# Minibinder recognition of a lysine-specific demethylase-like protein

The target was a lysine-specific demethylase-like protein.

Target sequence: MQVNFSGKENQFKVPHYKVGDEVLAFSYISGKFFVGTISAVTSYADNNQSVVNYTIMIDENKGVPNIPESLVFDNKEDAKEWINALDKDLINI

Starting binder: HPISARSRRILEILAAEYRRQLRILNRGGAITINAAKNETGAAVPSKAEMRATTEESLRLIERMLAQ

Predicted structure:
Amino acid sequence: MQVNFSGKENQFKVPHYKVGDEVLAFSYISGKFFVGTISAVTSYADNNQSVVNYTIMIDENKGVPNIPESLVFDNKEDAKEWINALDKDLINI
Amino acid sequence: HPISARSRRILEILAAEYRRQLRILNRGGAITINAAKNETGAAVPSKAEMRATTEESLRLIERMLAQ
Repeated sequence: MQVNFSGKENQFKVPHYKVGDEVLAFSYISGKFFVGTISAVTSYADNNQSVVNYTIMIDENKGVPNIPESLVFDNKEDAKEWINALDKDLINI
Repeated sequence: HPISARSRRILEILAAEYRRQLRILNRGGAITINAAKNETGAAVPSKAEMRATTEESLRLIERMLAQ
């Protein structure tokens, strides 16, 4: 097996979710959390940073594109944890 | 009809995330897309299409925050 370590591929973070996963996510269209299914994983990277976004389908014909991984959760409890940590981050800003 | 304070904070963070993504794209950063092409036959979006989607999303968020 040949593994290429030519640089840019090693800068991408491993996505936490994959196509087909059912997740809880925030919709910037509605301003509310929703349950959906991942239809695309998009990774962006440069020299210093990498981000992962998801397209998440609400049903066969509707979806929310480009949701950052930080706003995608396994369940409601994980989303609540994120919201609680948000208050800490705002204090430090 | 105003958005909640929590939703406003989330939208502000999201807007900052999208500005960061556009900075990566503007500096010629790499993009990789893994989509449900095998399941639905949908075309994989190009870098230009993802930029446009991010810009549109940011504009929507900014309009919601301006309310």

No binder was made or assayed; all structures and outcomes were computed.

## Trial 1. Y18T

Tyr18, in the binder's first helix, lay against target Tyr28, Asn66 and Pro68 and hydrogen-bonded to the Asn66 backbone. Y18T improved predicted engagement over the starting design and became the reference. Thr18 made no lasting contact, but binder Gln21 gained hydrogen bonds to target Tyr44 and Asn66. Removing the ring may have let these polar groups meet.

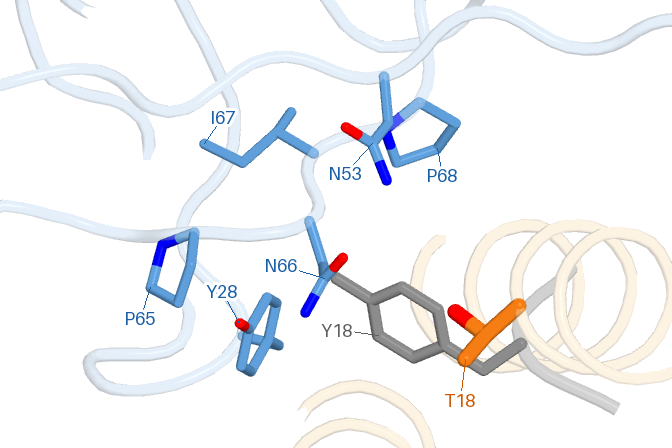
Y18T (old side chain gray, new orange), with target residues including Tyr28, Asn66 and Pro68 in blue. The close-ups each come from a single predicted structure, whose polar contacts are dashed; some don't hold up in repeat predictions, and the text doesn't count them.

## Trial 2. I24L+S57I

First-helix Ile24 touched target Tyr44, Ala45, Asp46, Gln49 and Val51; second-helix Ser57 hydrogen-bonded to target Tyr28 and Asn66. The predicted consequence for complex formation was a loss. Leu24 no longer reached Ala45 or Gln49, and Ile57, lacking a hydroxyl, forfeited both bonds. Either could have been responsible.

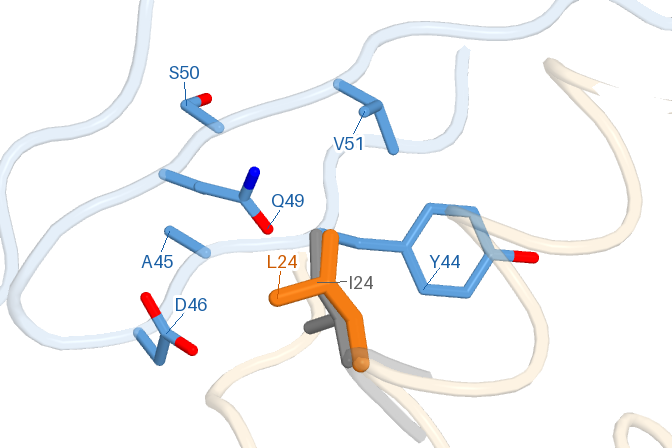
I24L beside target Tyr44, Ala45, Asp46, Gln49 and Val51.

## Trial 3. T32P

Thr32, in the binder's strand, paired with the backbone of target Ser43, hydrogen-bonded to Asn4 and touched Gln2 and Phe12. Predicted affinity with T32P trailed far behind the reference. No reliable pose emerged, but proline lacks an amide hydrogen and probably disrupted strand pairing.

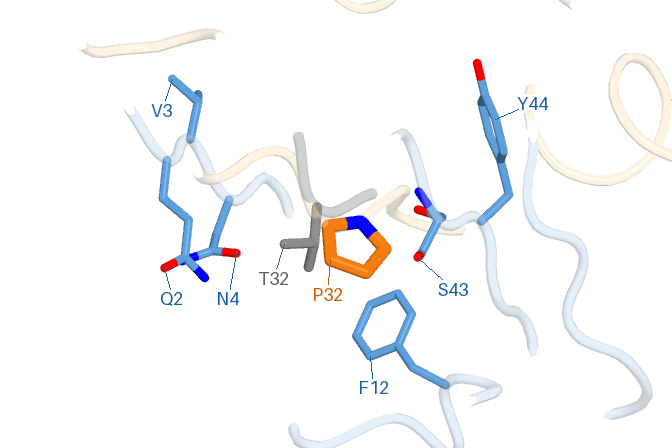
T32P superimposed on the reference pose, near target Asn4, Phe12 and Ser43.

## Trial 4. A30L+S57N

Binder loop residue Ala30 touched target Asn10 and Phe12 and paired with Ala45, while binder Ser57 bridged target Tyr28 and Asn66. Placed in the reference, the mutations impaired modelled binding. Leu30 lost Asn10 and Asn57 lost the Asn66 bond, two plausible costs that could not be separated.

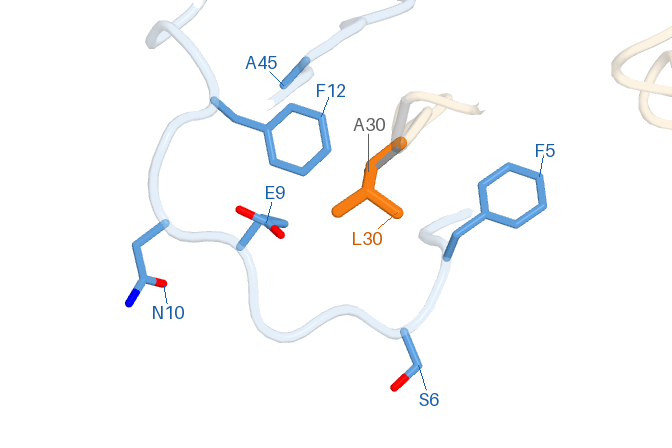
A30L near target Asn10, Phe12 and Ala45.

## Trial 5. Q21L+G28K

First-helix Gln21 hydrogen-bonded to target Tyr44, Asn53 and Asn66; Gly28, in the binder's loop, had no stable partner. Predicted engagement was reduced. The binder shifted, with Leu21 touching only Tyr44 and Lys28 remaining free. Losing the amide's hydrogen bonds was a likely, though unisolated, cause.

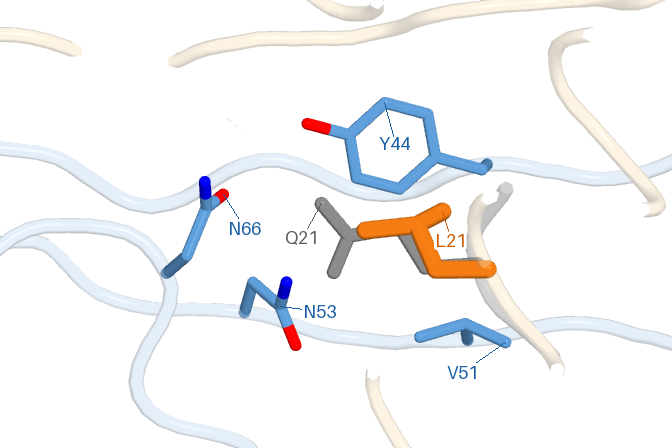
Q21L among target Tyr44, Val51, Asn53 and Asn66.

## Trial 6. I61H

Ile61, late in the binder's second helix, rested on target Tyr28. I61H made no appreciable difference to computed complex formation and was not retained. His61 met the same ring, suggesting that this contact did not require an aliphatic side chain.

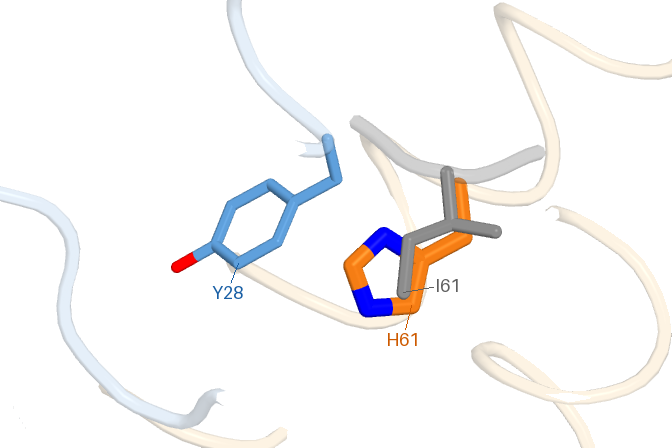
I61H beside target Tyr28.

## Trial 7. L11V

First-helix Leu11 contacted target Phe26 and Tyr28. Predicted affinity with L11V roughly equalled that of the reference, which was kept. The shorter valine reached only Phe26, so its contact with Tyr28 appeared dispensable.

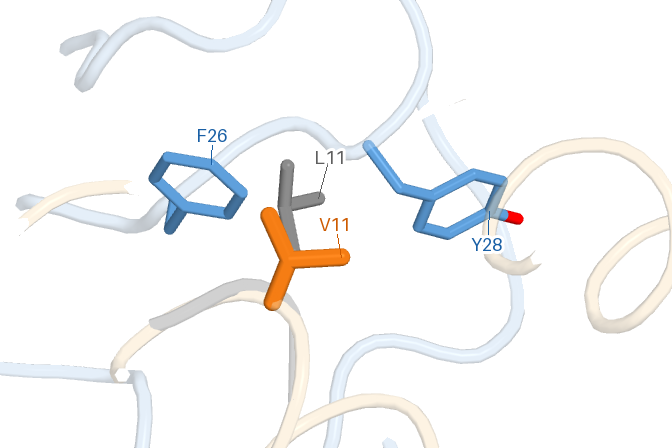
L11V beside target Phe26 and Tyr28.

## Trial 8. I33Y+N38G

Binder strand residue Ile33 paired with the backbone of target Val3; Asn38, in the following loop, made no persistent contact. Together the mutations boosted predicted binding and entered the reference. Tyr33 kept the pairing and also covered target Ala40 and Thr42. Added packing, glycine's flexibility or both may have helped.

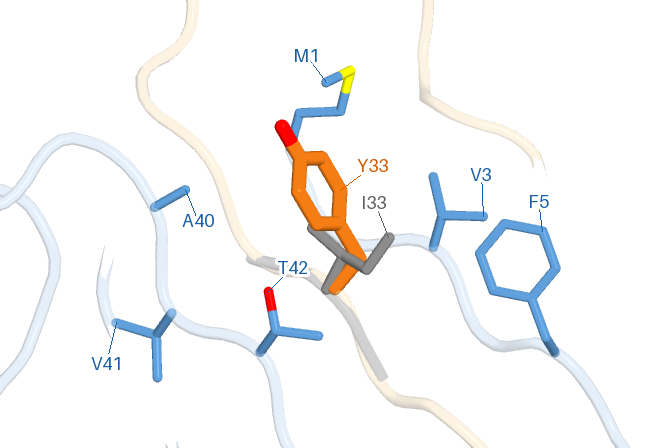
I33Y near target Val3, Ala40 and Thr42.

## Trial 9. I13W+Y33I

First-helix Ile13 touched only target Trp82; the second mutation removed the strand's ring from target Ala40 and Thr42. Modelled engagement improved, and this variant became the reference. In a shifted pose, Trp13 reached target Pro68, Ser70, Leu71, Trp82, Leu86 and Ile93, whereas Ile33 merely grazed target Ser43 and Tyr44. The indole plausibly filled a largely hydrophobic patch, although the reversion may have contributed.

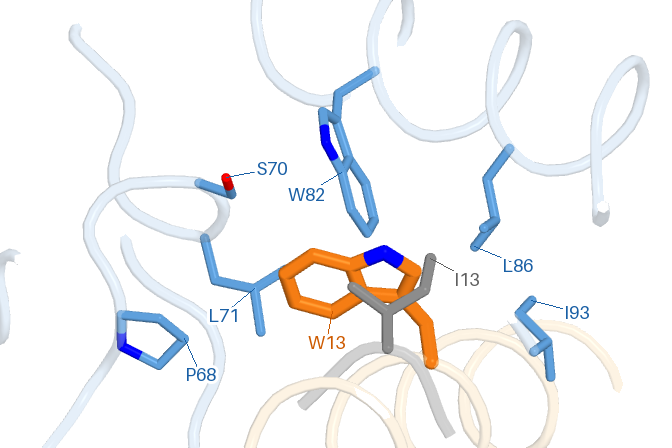
I13W among target Pro68, Leu71, Trp82, Leu86 and Ile93.

## Trial 10. S7Y+T32L

First-helix Ser7 touched target Phe26 and hydrogen-bonded to the Gly31 backbone; the binder's Thr32 met target Phe12 and paired with Ala45. The prediction for complex formation was a large loss. Tyr7 bonded instead to the target Tyr28 backbone, Leu32 paired with target Ser43, and binder Ile10 left target Phe33 and Trp82. Crowding by tyrosine may have displaced the binder, but neither mutation was isolated.

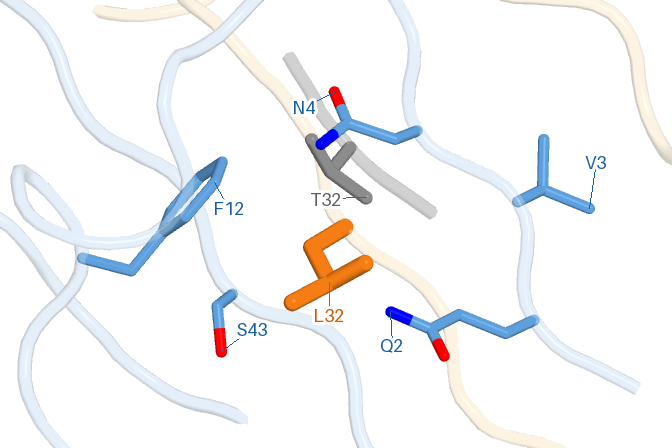
T32L near target Asn4, Phe12 and Ser43, with the old binder superimposed on the new pose.

## Trial 11. R27L+M50Y

Binder loop residue Arg27 formed a salt bridge with target Asp46, and second-helix Met50 lay on target Tyr44. The variant's computed affinity trailed the reference. Tyr50 added hydrogen bonds to target Asn53 and Asn66, but the salt bridge vanished, as did the pairing of binder Thr32 with target Ala45. The losses apparently outweighed the new bonds.

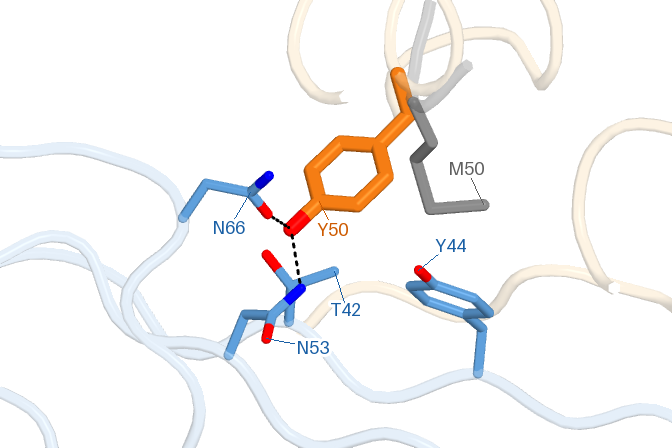
M50Y among target Thr42, Tyr44, Asn53 and Asn66.

## Trial 12. S7F

Binder Ser7, hydrogen-bonded to target Gly31, was next replaced alone. S7F severely impaired predicted binding. Phe7 touched target Phe26 and Gly31 without the bond, and the pose moved, separating binder Leu11 from target Phe26 and Tyr28. Together with the tyrosine variant, this suggested too little room for a ring.

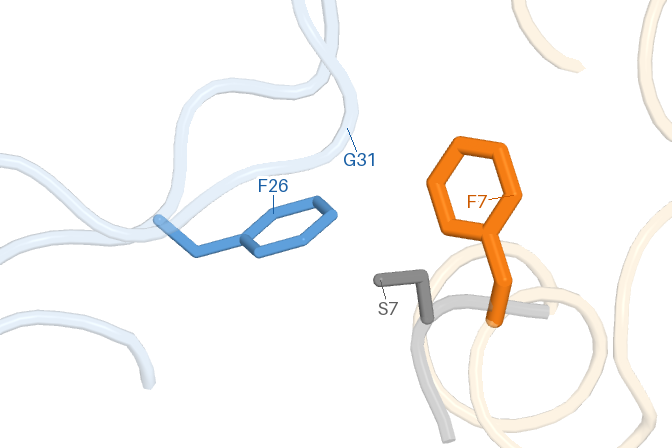
S7F beside target Phe26 and Gly31.

## Trial 13. N34M

Asn34, in the binder's strand, paired with target Ser43 through its backbone. Predicted engagement with N34M was comparable to the reference, which stood. Met34 preserved the pairing and added packing against target Val3, Phe12, Pro15 and Ser43. The contacts did not explain why this brought no benefit.

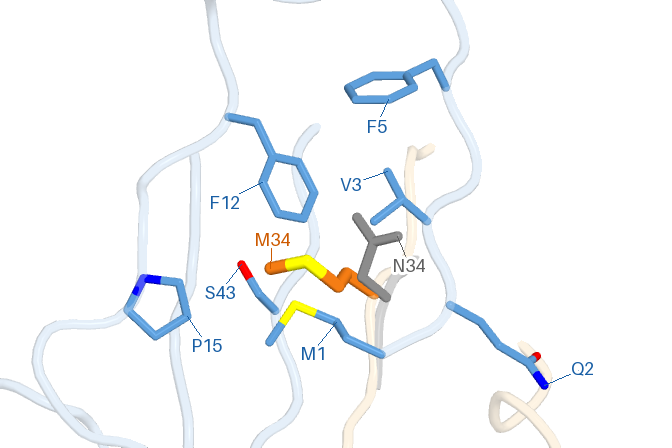
N34M near target Val3, Phe12, Pro15 and Ser43.

## Trial 14. L11F+K37N

Binder Leu11 rested on target Phe26 and Tyr28; Lys37, ending the binder's strand, brushed target Val19, Ser39 and Ala40. The computed result was a loss in complex formation. Asn37 had no stable partner, while Phe11 reached target Gly31, which lost its bond to binder Ser7. The larger ring may have pushed the helix aside.

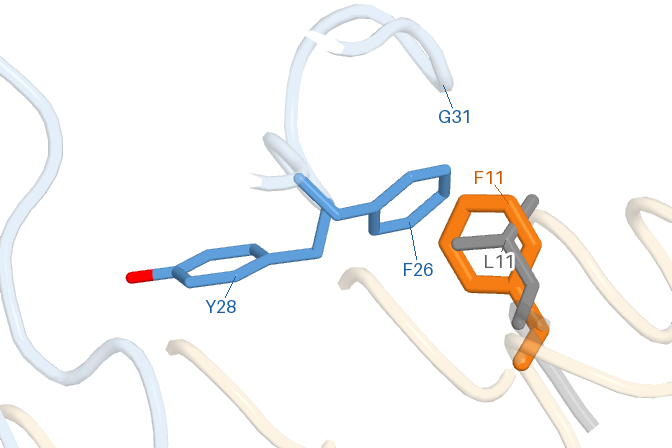
L11F beside target Phe26, Tyr28 and Gly31.

## Trial 15. W13R

Binder Trp13 covered the target patch around Pro68, Leu71 and Trp82. Expected affinity with W13R fell far below the reference. Arg13 only skimmed target Trp82 and Leu86 in an altered pose. A flexible, charged side chain was presumably a poor substitute for the broad indole on this nonpolar surface.

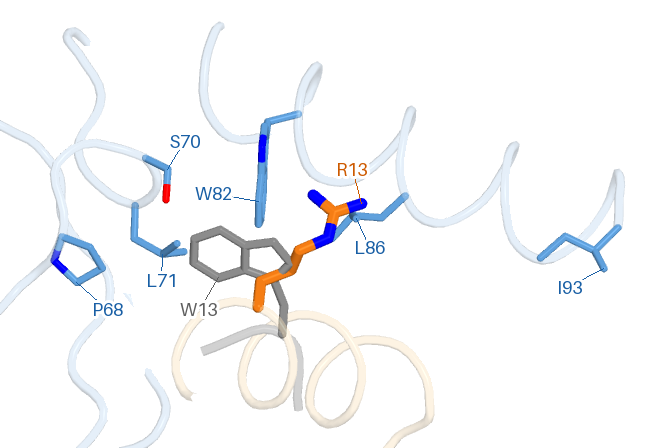
W13R among target Pro68, Leu71, Trp82 and Leu86.

## Trial 16. I10K+N34Y

First-helix Ile10 nestled among target Phe26, Phe33, Leu71, Trp82 and Ile83; binder Asn34 paired with target Ser43. The mutations greatly impaired modelled binding. Tyr34 kept the pairing, but the binder shifted and Lys10 touched only target Trp82 and Leu86. The cost of burying a charge was the likelier cause, though not tested alone.

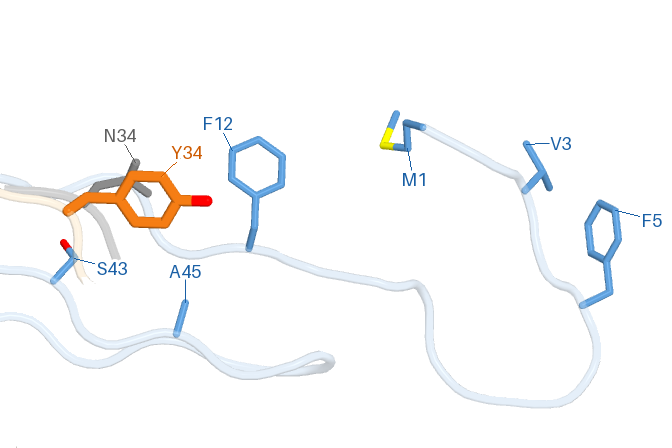
N34Y near target Val3, Phe12 and Ser43.

## Trial 17. L14E

First-helix Leu14 sat against target Tyr28, Pro68 and Leu71. L14E sharply reduced predicted engagement. Glu14 retained only Tyr28, and the displaced binder's Ile10 lost target Phe26. The carboxylate probably resisted shedding water to enter this hydrophobic site.

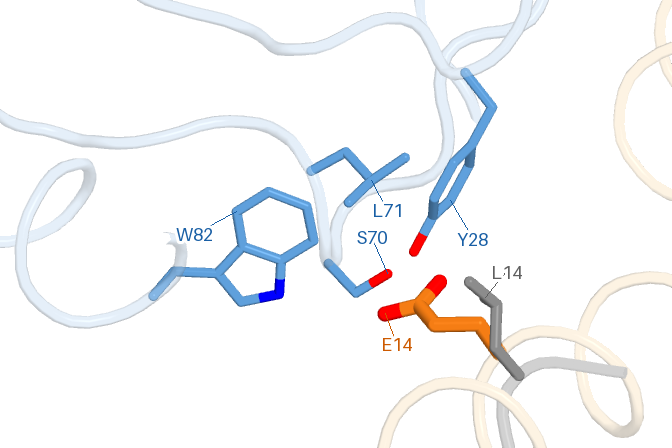
L14E near target Tyr28, Leu71 and Trp82, with the old binder superimposed on the new pose.

## Trial 18. R27A

R27A removed the binder loop's charged partner for target Asp46. Predicted complex formation was essentially unchanged, and the reference remained. Ala27 made no lasting contact, so the salt bridge seemed to contribute little. This cast suspicion on M50Y in trial 11, although leucine and alanine need not behave alike.

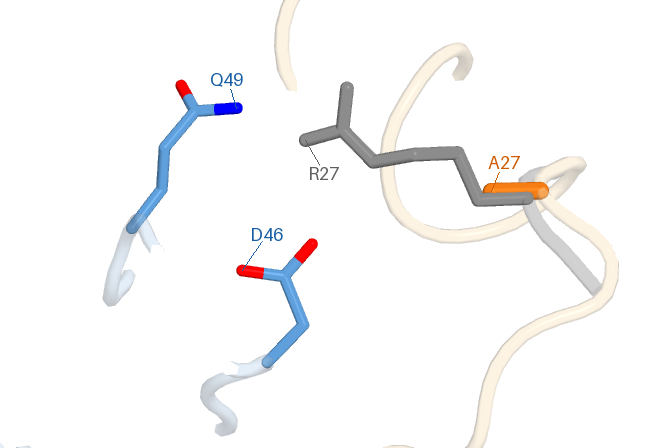
R27A near target Asp46 and Gln49.

## Trial 19. L14W+T54S

Binder Leu14 touched target Tyr28, Pro68 and Leu71, and second-helix Thr54 hydrogen-bonded to target Asn66. The pair's predicted affinity trailed the reference by a wide margin. Trp14 spread further, reaching target Phe26, Val64 and Ile67, but the pose changed, binder Trp13 lost target Pro68, and Ser54 lacked the hydrogen bond. The added bulk may have gained contacts at its neighbours' expense.

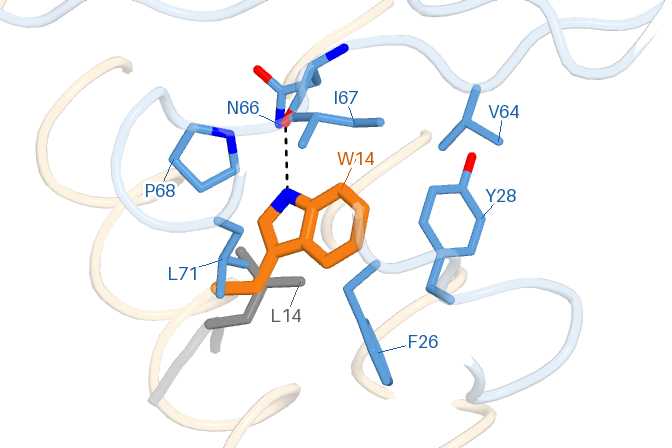
L14W among target Phe26, Tyr28, Asn66, Pro68 and Leu71.

## What the predictions favored

The best design came from trial 9 and carried I13W+Y18T+N38G. Its predicted binding far exceeded that of the start, with a confidently modelled interface.

Final binder: HPISARSRRILEWLAAETRRQLRILNRGGAITINAAKGETGAAVPSKAEMRATTEESLRLIERMLAQ

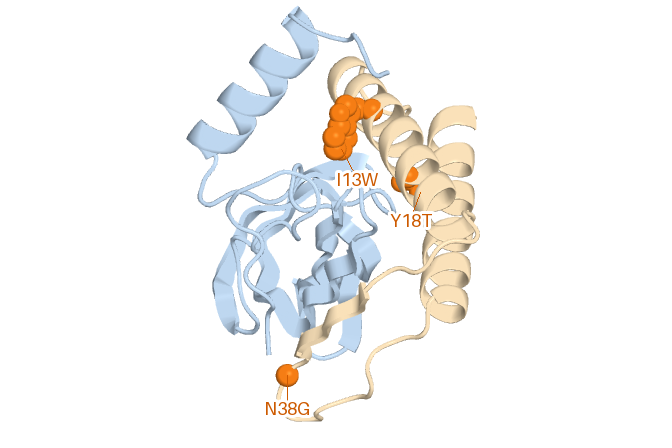
The final complex, with the target pale blue, the binder pale orange and side chains differing from the start as orange spheres.

The predictions favored a hydrophobic first-helix face, with Ile10, Trp13 and Leu14 covering the target surface formed by Phe26, Tyr28, Pro68, Leu71 and Trp82. Small residues suited binder positions 7 and 18. Hydrogen-bonding side chains appeared preferable at 21, facing target Asn53, and at 54 and 57, facing target Asn66, although that evidence came from paired mutations. The binder's strand and following loop held target residues 39 to 45 mainly through backbone bonds.

Binder positions 11, 27, 34 and 61 tolerated valine, alanine, methionine and histidine, respectively. The predictions disfavored charge on the hydrophobic face, proline in the strand, rings at position 7 and probably extra bulk at 11, 14 and 50, where new contacts came with the loss of existing ones.